The starting design is an 81-residue minibinder that lays two helices against a Sel1 repeat family protein.

Target sequence: MHARHVPVYLVLLGVLNTVYAGFDEGFSAFQRGDFTAALREWRPLAEQGNAAAQSNLGMMYVQGKGVPQDFKEAIKWYRLAAEQGAALARSNLGVLYANGYGVPQNHVVAYALFSLAAASAPDSIALEERDRITASMTPQEIEAAQKLTQDMSGNPIKAIDAYLH

Starting binder: MRRRDDDDDDDDDDDIDEIVLEILELLFAQQNYQYNKEALARSSSGDEDPDEVERKIEEIDEELEEIERELREAFRKLREA

Predicted starting complex, target first:
Amino acid sequence: MHARHVPVYLVLLGVLNTVYAGFDEGFSAFQRGDFTAALREWRPLAEQGNAAAQSNLGMMYVQGKGVPQDFKEAIKWYRLAAEQGAALARSNLGVLYANGYGVPQNHVVAYALFSLAAASAPDSIALEERDRITASMTPQEIEAAQKLTQDMSGNPIKAIDAYLH
Amino acid sequence: MRRRDDDDDDDDDDDIDEIVLEILELLFAQQNYQYNKEALARSSSGDEDPDEVERKIEEIDEELEEIERELREAFRKLREA
């Protein structure tokens, strides 16, 4: 009897199929209200760097579904997805900063996040929220937010952290 | 007196605004439907019935259109609050 030997590329294809099936399985479970199953599928994907799964995990912490509500944990996952260019995670993070959930309220950071989200997705919804918060910002804050938006062309999260430091 | 839970203004931010939560939930649904649409489009190169795949994509597009309308309404409510 020959020793079984599976080529590396067949093992890698099996892993890729499992990743795609796991993400879809998580959403199906979520739609059924099986949040434990949704977490079981999405958490490993999020830990491996899947930006969509990271955004989904962030939302589960916002809602307290399958885990206790925790805005700081939600921000951790949204930050990871936002670093990868996920426009949705950038919008979500902007909403949390604009309203002070899990972080001190900061309209400068929120403005910049909404601006960046709108630039990467042809959707005016982020701009509408940016415009709403502008009414409570000083001219100096608006100028700082526009500069921060420019600085975010590299690593947006590093730019935010440098601004807040 | 300052020790009462519901009177305390220590700013824990545990209560999320209902309209803000609605917005976040709609963005979440939008992302997941878009992911499913992309996955279906990728699988359409297989043995699946093309008419069934097309119908499923149309259903997802209808969901995405409704989500977009709800997002615009939720943001409008937020501006008015």

Helix 1 makes most of the contacts. Binder L24 rests on target M59, N92 and V95, binder F28 sits among target F30, W42, N56 and M59, and binder Q31 and N32 both hydrogen-bond to target N56. On helix 2, binder R72 and R79 form salt bridges with target E128. All structures and binding outcomes here are computed, not measured.

## Trial 1: D15S, L24A

The binder bearing D15S and L24A is predicted to stick less well than the starting design. Position 15 has no steady contact either way. Alanine at 24 only grazes target M59, V62 and N92, so lost hydrophobic packing is the likelier cause.

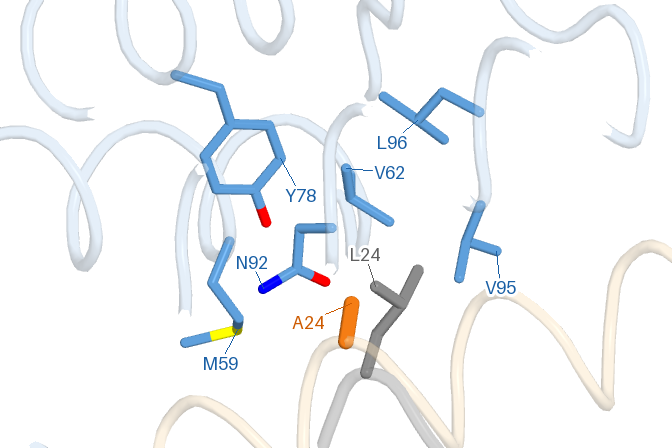
L24A near target M59, N92 and V95, with the old side chain gray, the new one orange and target residues blue. Each close-up shows one of several predicted models, with close polar atoms joined by dashes; only those that persist from model to model count as bonds in the text.

## Trial 2: D13S, Q31N

With D13S and Q31N, the modelled complex is likely tighter than the starting one. Binder S13 merely brushes target Q69. Binder N31 gives up target S55 and L88 but keeps hydrogen bonds to N56 and the A52 backbone. The shorter amide may fit this polar spot more comfortably, though neither edit is tested alone. Both carry forward into the running best.

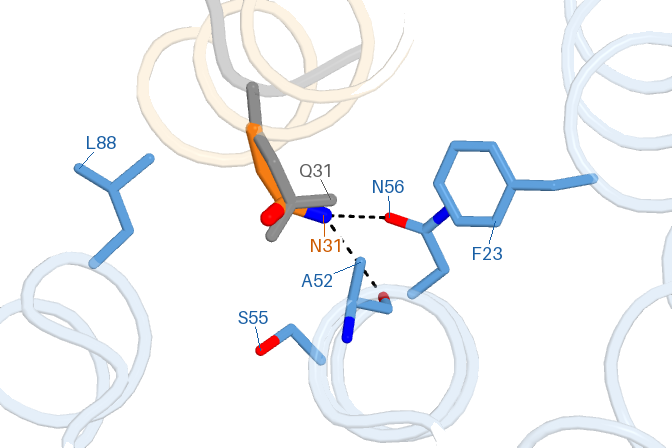
Q31N beside target A52, S55 and N56.

## Trial 3: E25D, N31Y

The E25D, N31Y variant is predicted to be far less able to bind. Binder D25 keeps the hydrogen bond to target Q63 and gains a salt bridge with K65. Binder Y31 lies against target A52 and L88 but loses both of asparagine's hydrogen bonds, which probably outweighs that gain.

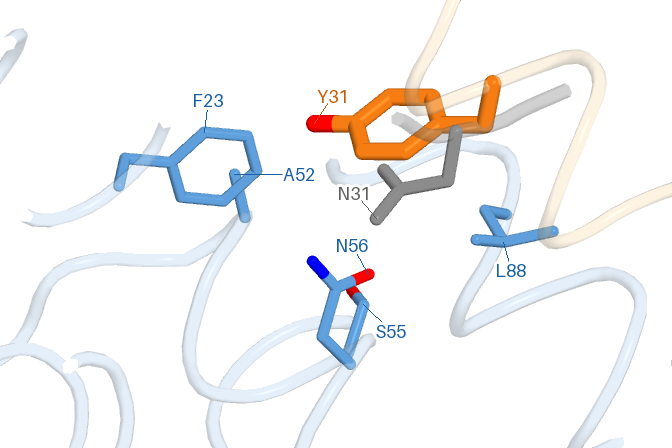
N31Y beside target A52, N56 and L88.

## Trial 4: Y35L, R42K

According to the model, Y35L with R42K sharply decreases binding. Binder position 42 stays off the interface. At 35, tyrosine contacts target F23 and A52 and hydrogen-bonds to N50, while leucine keeps only F23. The site seems to reward a long ring with a polar tip.

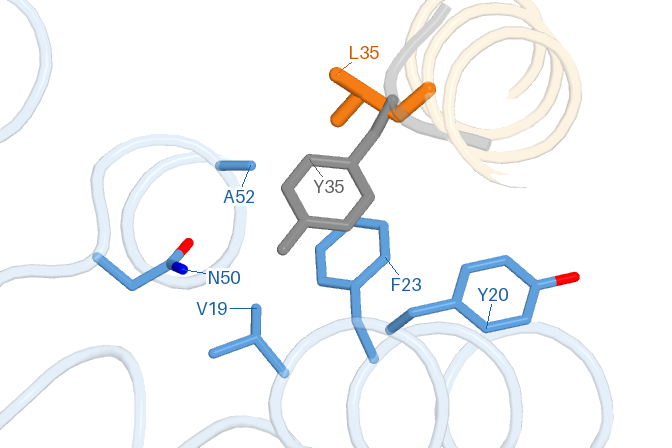
Y35L near target F23, N50 and A52.

## Trial 5: F28Y

Engineered into the running best, F28Y is predicted to loosen binding greatly. Tyrosine touches the same target residues as phenylalanine (F27, F30, W42, N56 and M59), so those contacts don't explain the drop. Burying an unpaired hydroxyl in this mostly nonpolar pocket is one possible cost.

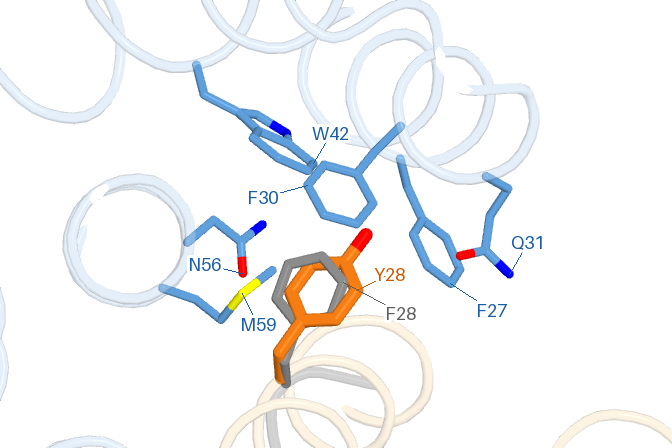
F28Y among target F27, F30, W42, N56 and M59.

## Trial 6: D17P, F28Y, R72V, L78P

The binder bearing D17P, F28Y, R72V and L78P is expected to stick far worse, and the model cannot place it reliably. Prolines can disrupt both helices, valine cannot keep binder R72's salt bridge to target E128, and F28Y already does poorly alone. The blame can't be divided.

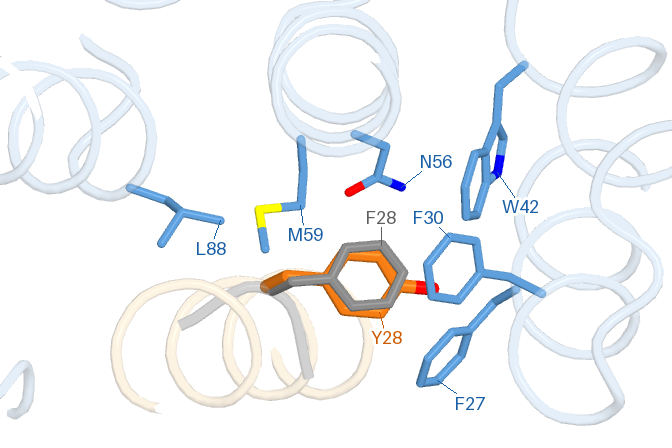
F28Y with target F30, W42 and M59.

## Trial 7: E25L, F28L, N32Y, L78N

With E25L, F28L, N32Y and L78N, the modelled complex is likely much looser. The binder shifts position. Its residues 25 and 32 lose hydrogen bonds to target Q63 and N56, residue 28 leaves target W42 and M59, and residue 78 leaves target R132. Any of these could contribute.

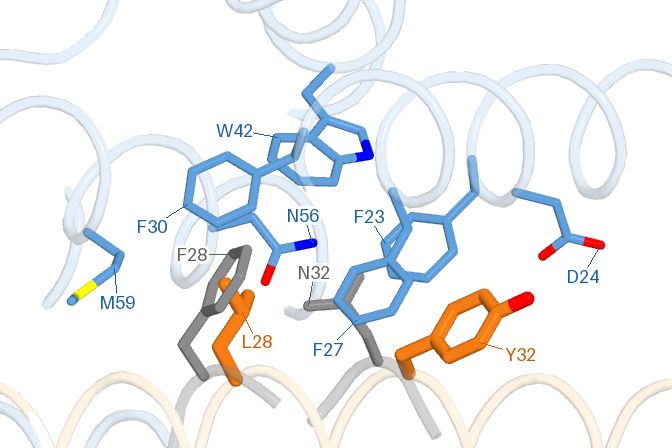
F28L and N32Y near target F27, W42 and N56.

## Trial 8: F28W

F28W is predicted to leave the binder far less able to bind. Tryptophan keeps all of phenylalanine's neighbors and even adds a hydrogen bond to target N56, so the contacts again give no clear explanation. Together with F28Y, this suggests a pocket with little room for a larger, more polar ring.

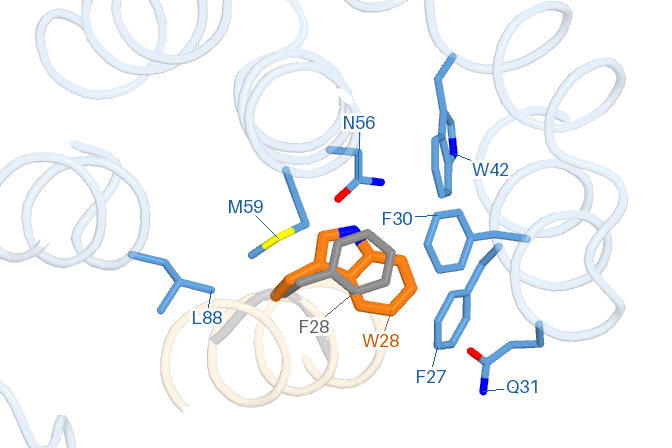
F28W among target F30, W42, N56 and M59.

## Trial 9: V20A

According to the model, V20A strongly decreases binding. Binder V20 sits against target N99 and Y101, whereas alanine reaches neither and only skims E129. Nearby, binder I16 also loses target F71 and Y101. A lone methyl group is probably too small to support this end of the interface.

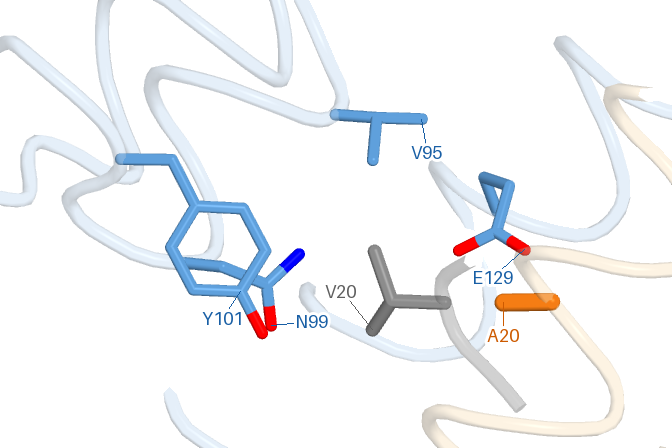
V20A near target N99, Y101 and E129.

## Trial 10: Q34F

Adding Q34F to the running best loosens predicted binding. Binder Q34 has no steady target contact, and phenylalanine gains one with target L88. That doesn't explain the decline, but it shows that an extra hydrophobic contact need not help.

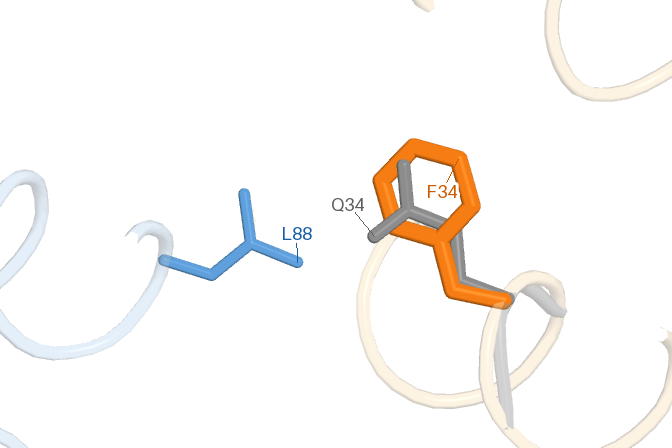
Q34F beside target L88.

## Trial 11: D14E, V20Q, F75D, L78K

The binder bearing D14E, V20Q, F75D and L78K is predicted to stick about as well as the running best. Binder E14 reaches target F71, and binder Q20 trades target N99 and Y101 for V95. Binder D75 replaces aromatic packing with a salt bridge to target R132, which binder K78 still touches. Gains and losses may cancel, and the edits are not kept.

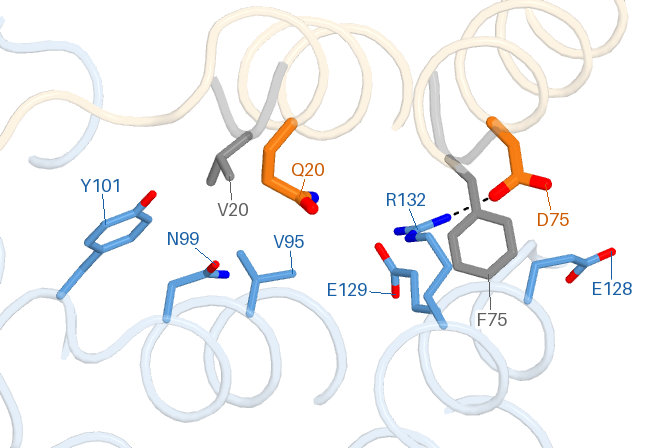
V20Q and F75D with target V95, Y101, E128 and R132.

## Trial 12: F28L

With F28L alone, the modelled complex is likely looser. Leucine keeps target F30, N56 and M59 but loses the rings of F27 and W42. The penalty is milder than for tyrosine or tryptophan, suggesting that underfilling this pocket costs less than adding bulk and polarity.

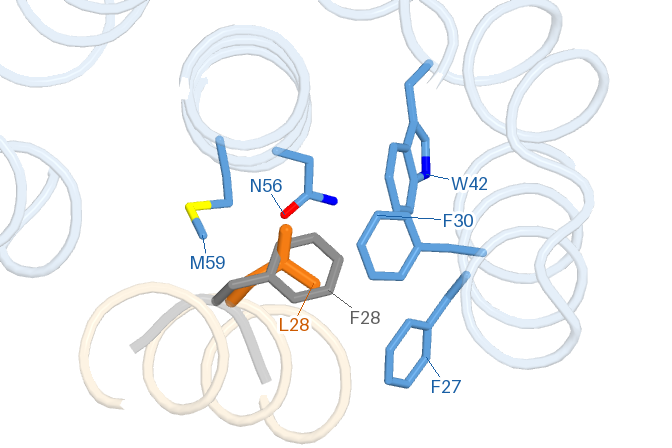
F28L among target F27, F30, W42 and M59.

## Trial 13: N32K

N32K is predicted to leave the binder much less able to bind. Binder N32 contacts target F23 and F27 and hydrogen-bonds to N56, while lysine retains only F27. A compact, neutral amide seems to suit this spot, where aromatic rings border a polar partner, better than a long, charged chain.

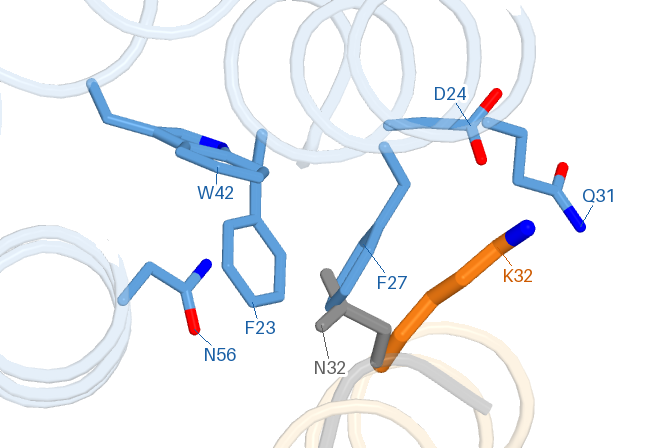
N32K near target F23, F27 and N56.

## Trial 14: E25I, N31L, N32F, Y35S

According to the model, combining E25I, N31L, N32F and Y35S greatly decreases binding, and no dependable binding arrangement emerges. The edits remove the side chains that hydrogen-bond to target Q63, A52, N56 and N50. Losing that network together is a plausible cause, with no single edit isolated.

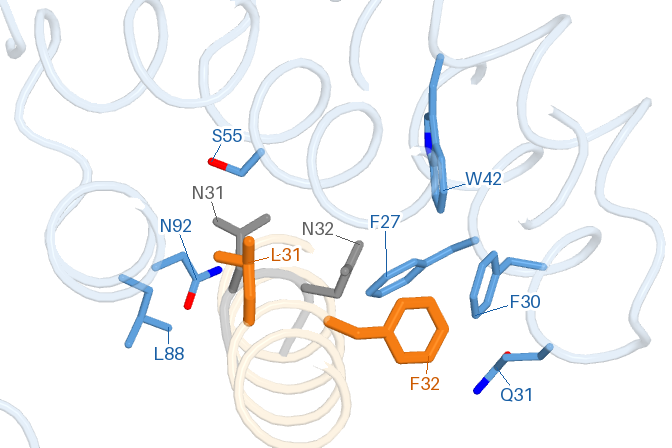
N32F and N31L with target F27, W42, S55 and L88.

## Trial 15: R79H

Engineered into the running best, R79H tightens predicted binding. Here binder R79 only lies against target R132, putting like charges together. Histidine keeps that contact and adds packing and a hydrogen bond with target E129. Being mostly neutral, it may also ease the repulsion. R79H carries forward.

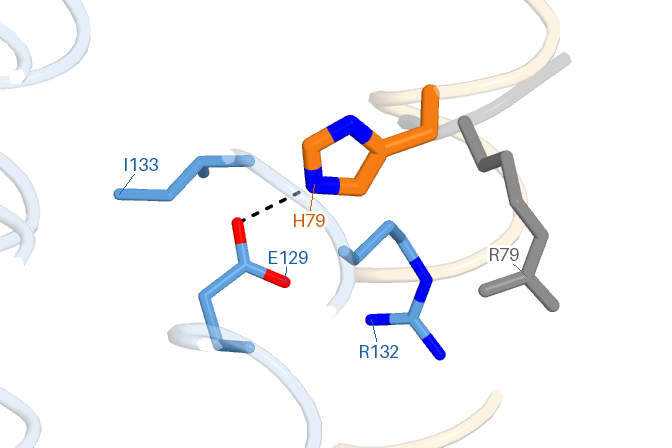
R79H beside target E129 and R132.

## Trial 16: L27Y, A29Y, N36H, A39F

The binder bearing L27Y, A29Y, N36H and A39F is predicted to stick better than the running best. Binder Y27 adds target L88 to leucine's contacts with S91 and N92, and binder Y29 reaches target F27, which alanine does not. Binder H36 switches its hydrogen bond from target D24 to Y20, and binder F39 puts a ring against that same tyrosine. Broader aromatic coverage around the core probably helps, though the credit is shared. All four are kept.

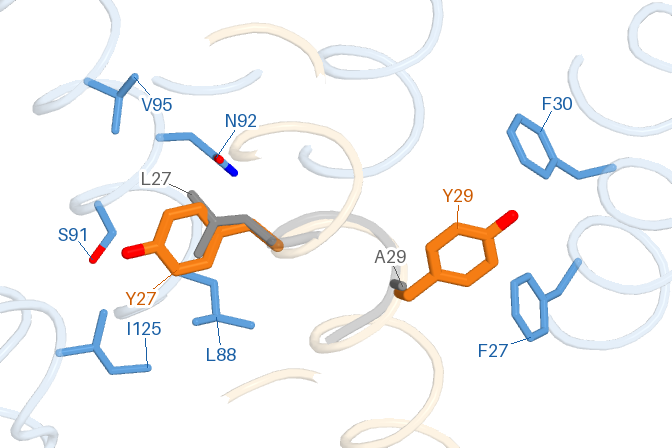
L27Y and A29Y near target F27, L88, S91 and N92.

## What this target wants

The overall best carries D13S, L27Y, A29Y, Q31N, N36H, A39F and R79H. It is predicted to bind far better than the start, with a confidently modelled interface.

Final binder: MRRRDDDDDDDDSDDIDEIVLEILELYFYQNNYQYHKEFLARSSSGDEDPDEVERKIEEIDEELEEIERELREAFRKLHEA

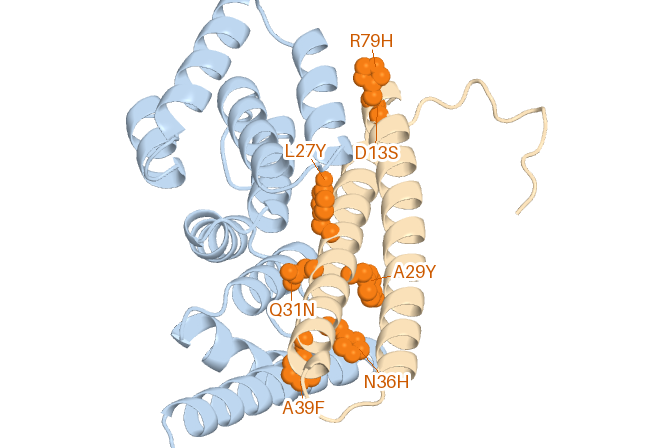
The final complex, with the target pale blue, the binder pale orange and side chains that differ from the start as orange spheres.

The predictions favor phenylalanine at binder position 28, in the pocket lined by target F27, F30, W42 and M59. Beside it, they favor asparagines at binder 31 and 32 to hydrogen-bond with target N56, and tyrosine at binder 35 to reach target N50. Binder 20 and 24 appear to need more bulk than alanine offers, and valine and leucine serve there. Rings at binder 27, 29, 36 and 39 are favored as a set.

On helix 2, the favored design keeps binder R72 paired with target E128 and places histidine at binder 79, next to target R132. Binder F75 contributes packing but can be exchanged alongside other edits.

The predictions argue against resizing the side chain at binder 28, putting lysine at 32 or phenylalanine at 34, and probably against helix prolines or trading the central hydrogen bonds for hydrophobic bulk.